Side-chain changes in a minibinder against a DUF2147 domain-containing protein

The surface that the binder covered on its target, a DUF2147 domain-containing protein, was a patch of strands and loops in which aromatic side chains lay among lysines. The 86-residue helical minibinder met it chiefly through its third and fourth helices. Every structure and binding outcome described here was computed, and none came from measurement.

Target sequence: MALLLLAGSAKAAPVAPVPGTWLVHGKWGPLTFTVTCRFTELGGRISGECVDGETSHAKIKGGKRHPLMYAAVKDDRLSWSYRTRWTFYEFDARYTGTVRGRTMNGQVLAMGKTGTFTAVRQSF

Starting binder sequence: NKQQEALEKLREEKDKEAAKELREFLERLFEKNNVEDEDALELVQFMLDVLKLFENGKDEEVSEKDFAHLLFFMEIIIDMEIALNQ

The predicted pose of the binder on its target:
Amino acid sequence: MALLLLAGSAKAAPVAPVPGTWLVHGKWGPLTFTVTCRFTELGGRISGECVDGETSHAKIKGGKRHPLMYAAVKDDRLSWSYRTRWTFYEFDARYTGTVRGRTMNGQVLAMGKTGTFTAVRQSF
Amino acid sequence: NKQQEALEKLREEKDKEAAKELREFLERLFEKNNVEDEDALELVQFMLDVLKLFENGKDEEVSEKDFAHLLFFMEIIIDMEIALNQ
Repeated sequence: MALLLLAGSAKAAPVAPVPGTWLVHGKWGPLTFTVTCRFTELGGRISGECVDGETSHAKIKGGKRHPLMYAAVKDDRLSWSYRTRWTFYEFDARYTGTVRGRTMNGQVLAMGKTGTFTAVRQSF
Repeated sequence: NKQQEALEKLREEKDKEAAKELREFLERLFEKNNVEDEDALELVQFMLDVLKLFENGKDEEVSEKDFAHLLFFMEIIIDMEIALNQ
């Protein structure tokens, strides 16, 4: 029986396009949260907004829109931030992720605490 | 810091006086900051409600999840207040 070995040398994937809609699933301490982010590229610049979704705390309604204050891509790394508010404080939520195909994994920094996230592309 | 010590006593011992200290601290912050955001009001009310249960010896009514959220939220607030006062 001949075993067909697929050409299994993984090439580095092409740099995945960043633009589109991404569903972000994050964890910040015991809190899990979702944010839907839309990234648009125009003239080499990345812009967009994120919209708060559901969290592990049922009383948080979500739905707030956050225009991006900053977004940049270099190779497979995407960083973005937006201003938001939690209880008494305004702060920047800062995300840095590694894009691999239709997924992204990374860290979120908010109010001096680092969380983690995964994200999945929802649309282009 | 007095609030940090109270938080640790609440975490380790579910101490009633520590819960009172944290509730009074949170109430002072709420009065000072004029919170109007609906989600912020719900979160502050959640923390006050849980702290009052501990203060009144009703910690059995607090789920493990709610306790974990309370401890984390209070830690964030205490750390932010320390940073802002330096």

Each design was made from, and compared with, the incumbent, the best design up to that point. All changes were to the binder.

(1) Predicted affinity for the E38D variant stayed about the same. E38, in helix 3, had only grazed the target's K61, and the shorter aspartate made no lasting contact, so little seemed to rest on this position.

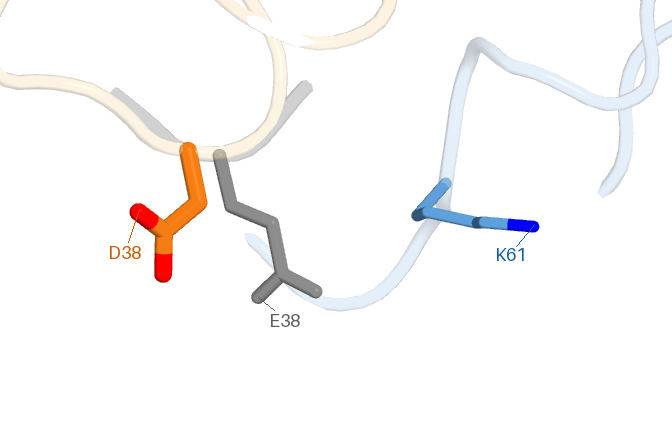
E38D beside target K61, with the old side chain gray, the new one orange and target residues blue. In every panel, a dashed line is a polar contact in that particular model; a bond that most other predictions lack is treated as absent in the text.

(2) F46M was strongly unfavorable for predicted binding. Methionine still met the target's H57 from helix 3, but the binder's L26 lost target F88, and its L43 lost I60 and T87. A flexible chain may have supported the surrounding interface less well than a rigid ring.

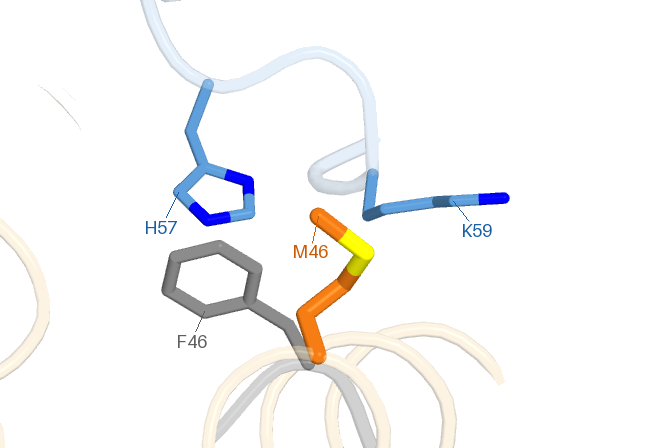
F46M with target H57 and K59.

(3) The D39N+F72H variant was expected to lose affinity. In helix 3, asparagine gave up D39's salt bridge to target K64. In helix 4, histidine stayed against target G29 and P30 but replaced phenylalanine's packing against W28 with a hydrogen bond to its backbone. Either the lost charge or the more polar ring could have been responsible.

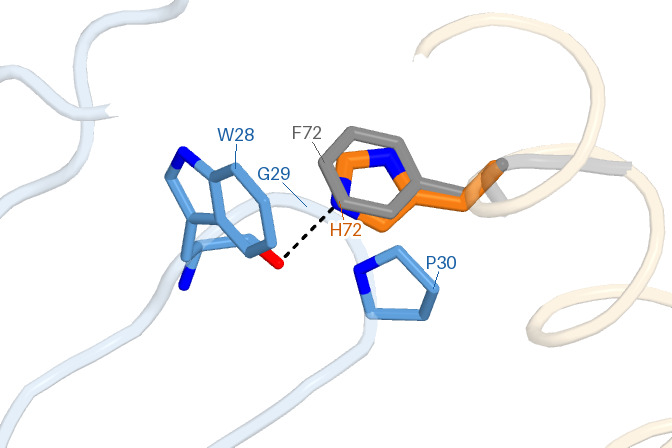
F72H with target W28, G29 and P30.

(4) L43Q left the design a stronger binder in the prediction, and it became the incumbent. Leucine, in helix 3, had rested against target H57, I60, W86 and T87, whereas glutamine hydrogen-bonded to the backbone of K59 and T87. Nearby, the binder's E42 gained a salt bridge to K61 and its M47 reached W86, although D39 lost some contact. The amide probably satisfied backbone groups that a hydrocarbon could only cover.

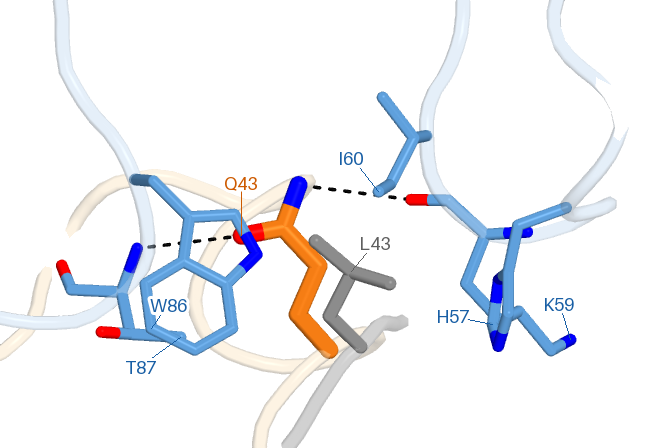
L43Q amid target H57, K59, I60, W86 and T87.

(5) Where Q43Y was made, modelled affinity slipped. Tyrosine lay against target H57, K59, I60 and W86 but lacked glutamine's backbone hydrogen bonds, and the binder's D39 lost its salt bridge to K64. Broader packing apparently did not repay these polar losses.

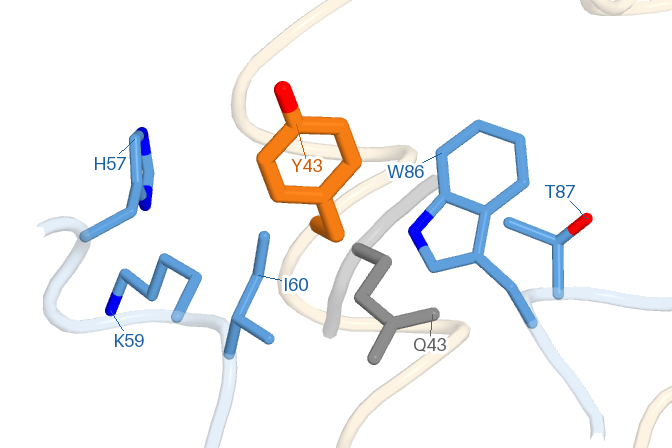
Q43Y among target H57, K59, I60, W86 and T87.

(6) Predicted affinity for the M80Q variant was essentially unchanged. Glutamine, similar in length to methionine, kept this helix 4 position against target Y89 and M111, suggesting that reach mattered more here than hydrophobicity.

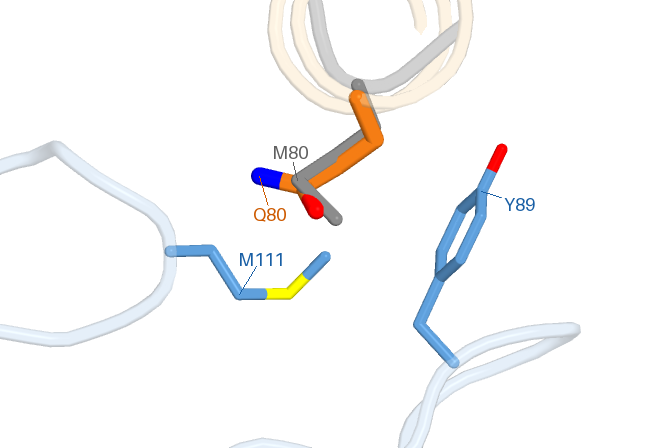
M80Q with target Y89 and M111.

(7) L84V was neutral for computed binding. Leucine, near the end of helix 4, had only brushed target Y89, and the shorter valine dropped that marginal contact at no evident cost.

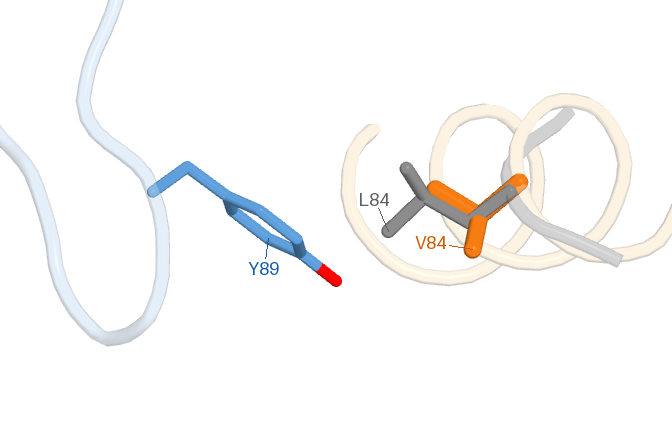
L84V near target Y89.

(8) The Q43Y+F73W variant was predicted to lose much affinity. Tyrosine again forfeited the backbone hydrogen bonds. Tryptophan, in helix 4, kept target W86 but exchanged H57 and I60 for W28 and M111. The loss exceeded that for Q43Y alone, so the larger ring probably added harm, at least alongside the tyrosine.

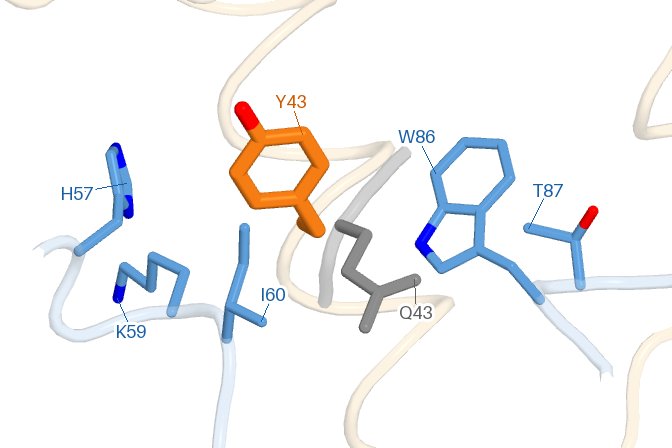
Q43Y with target H57, K59, I60, W86 and T87.

(9) A68K+E75R left the design an about equally good binder in the model. Both positions lay in helix 4. Lysine met target P30 as alanine had, while arginine lost E75's salt bridge to K113 and scarcely reached that residue. The binder's D37 also parted from K64. Exposed salt bridges compete with water, which may explain the tolerance.

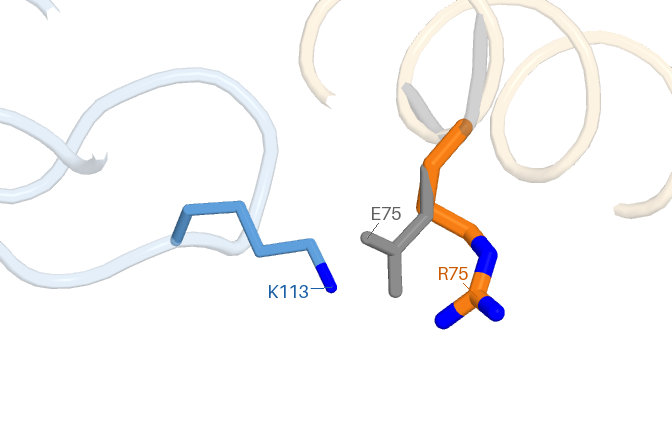
E75R beside target K113.

(10) Where F72Y was made, predicted affinity fell. Tyrosine retained phenylalanine's contacts with target W28, G29, P30 and K113, though the binder's M80 lost M111. The contacts did not clearly explain the result. As perhaps with histidine earlier, a polar group may have been poorly accommodated here.

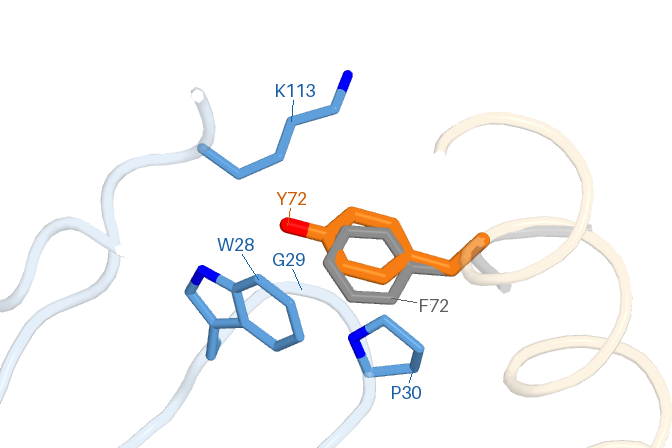
F72Y against target W28, G29, P30 and K113.

(11) Predicted affinity for the Q45E variant held about level. Neither side chain engaged the target steadily from this helix 3 position, so the added charge had no apparent partner.

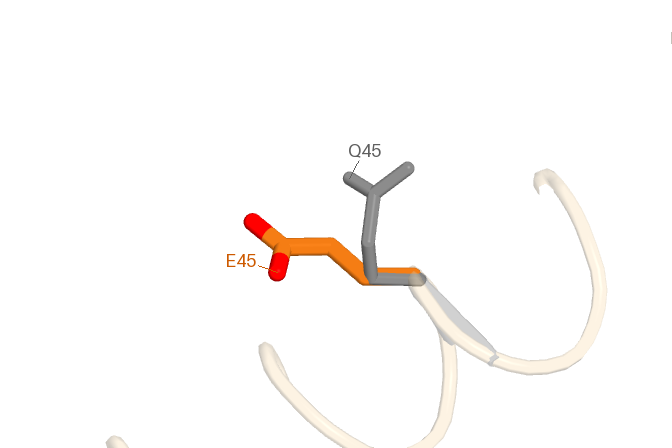
Q45E, with no target residue near enough to be drawn.

(12) E42V was neutral for modelled binding. Valine traded the salt bridge to target K61 for contact with K59, and the binder's Q43 lost its hydrogen bond to T87. The new nonpolar contact may have offset these losses, or they may have been minor.

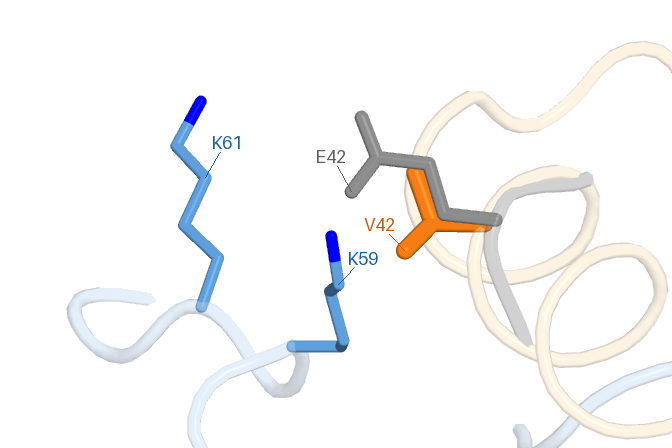
E42V with target K59 and K61.

(13) The E75Q variant was expected to keep roughly the incumbent's affinity. Uncharged glutamine lost steady contact with target K113, showing in isolation that E75's salt bridge was dispensable in the model.

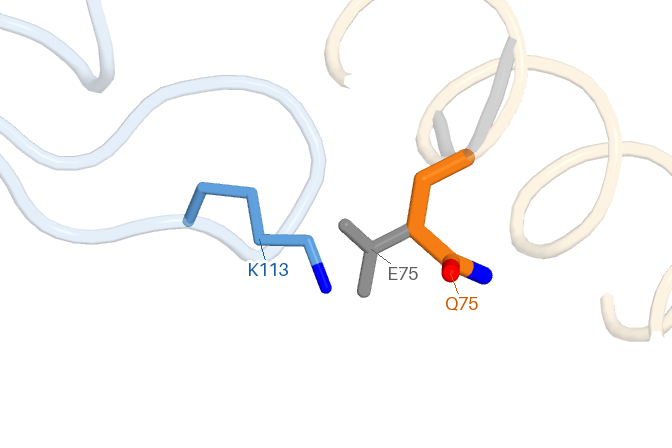
E75Q near target K113.

(14) F46W+H69F left the design a stronger predicted binder, and it became the incumbent, retaining Q43. Tryptophan kept target H57 and extended to K59. In helix 4, phenylalanine replaced histidine's hydrogen bond to S56 with packing, while staying against P30, L31 and H57. Fuller nonpolar cover around H57 was a plausible cause, but neither change was tested alone.

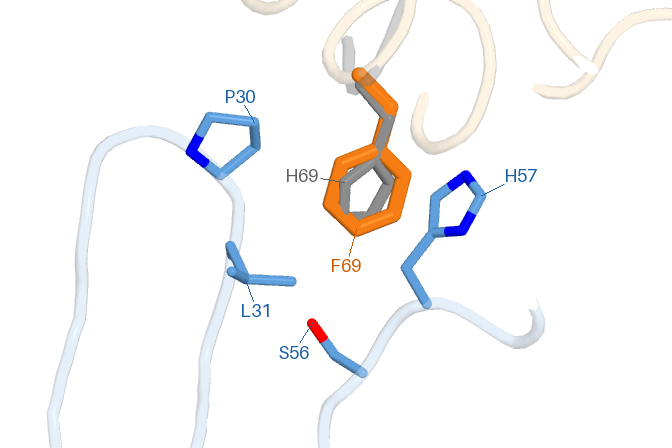
H69F with target P30, L31, S56 and H57.

(15) Where Q43R+W46F was made, computed affinity dropped sharply. Arginine kept the hydrogen bond to target K59's backbone but not that to T87, and it brought positive charge to a lysine-rich loop. Phenylalanine still met H57 and K59, while the binder's F73 lost H57 and its I76 lost W86. The shares of the two changes could not be separated.

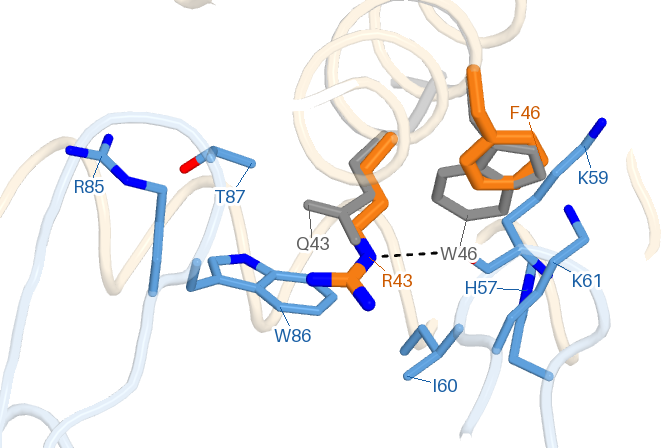
Q43R+W46F with target H57, K59, I60, K61, R85, W86 and T87.

(16) Predicted affinity for the E42I+E75R variant stayed much the same. Isoleucine, like valine before it, leaned on target K59 instead of pairing with K61, and arginine again gave up the bridge to K113. Even together, these glutamates appeared replaceable.

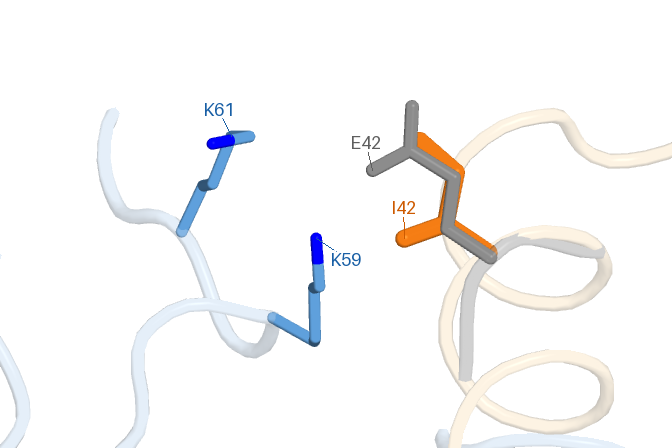
E42I with target K59 and K61.

(17) K65T+I76W was unfavorable for predicted binding. Both lay in helix 4, where threonine shed only a faint contact with target S56. Tryptophan kept W86 and K113 but left isoleucine's partners W28 and M111 for F91 and A110, and the binder's M47 lost W86. A ring too bulky for the site was the likelier cause, though it was not isolated.

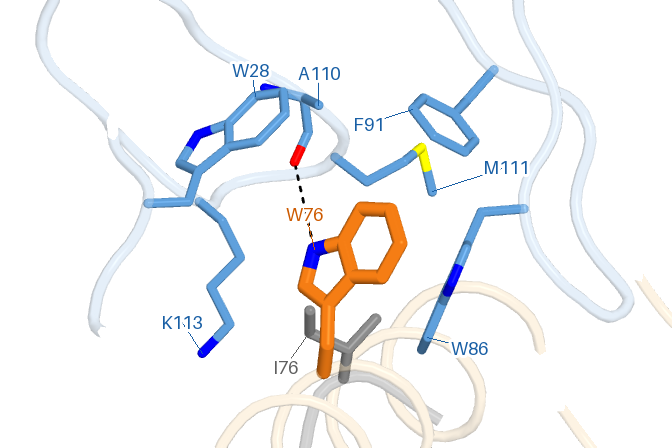
I76W with target W28, W86, F91, A110, M111 and K113.

(18) The A68R variant was predicted to keep about the incumbent's affinity. Arginine, like alanine, only skimmed target P30, and its extra length presumably extended into solvent.

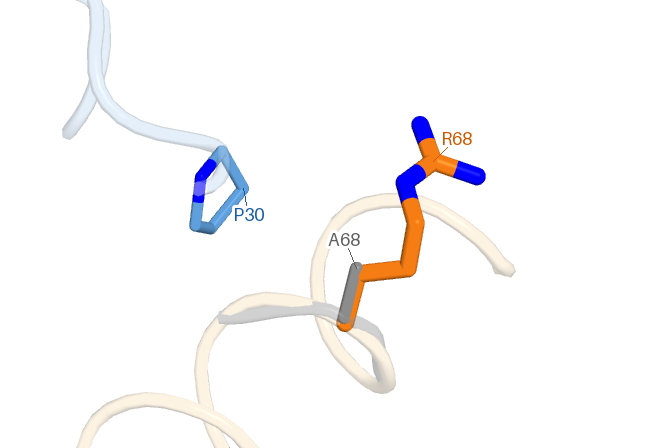
A68R beside target P30.

The best design overall was that of paragraph 14, carrying L43Q+F46W+H69F. Its modelled interface was confident, and its predicted binding was far better than that of the starting design.

Final binder sequence: NKQQEALEKLREEKDKEAAKELREFLERLFEKNNVEDEDALEQVQWMLDVLKLFENGKDEEVSEKDFAFLLFFMEIIIDMEIALNQ

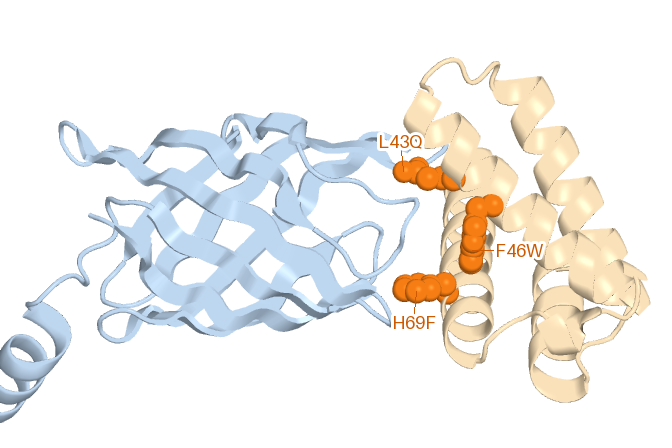
The final complex, with the target pale blue, the binder pale orange and side chains that differ from the start as orange spheres.

The predictions favored a largely nonpolar interface with a well-placed polar anchor. Binder position 43 did best as glutamine, hydrogen-bonded to the target backbone at K59 and T87. Around target H57 they favored aromatic rings, with W46 and F69 as a pair and phenylalanine at 73. Position 72 suited phenylalanine against target W28, G29 and P30, and position 76 a compact isoleucine among W28, W86 and M111. The binder's L26, L29, V35 and V44 covered target F88, and its I77 met W86 and Y89, but these were never varied.

The predictions argued against tyrosine at binder positions 43 and 72 and methionine at 46. Less certainly, because they came with other changes, they disfavored arginine at 43, asparagine at 39, histidine at 72 and tryptophan at 73 or 76. Positions 38, 42, 45, 68, 75, 80 and 84 accepted the changes tried, and the salt bridges from 42 and 75 brought no clear predicted benefit.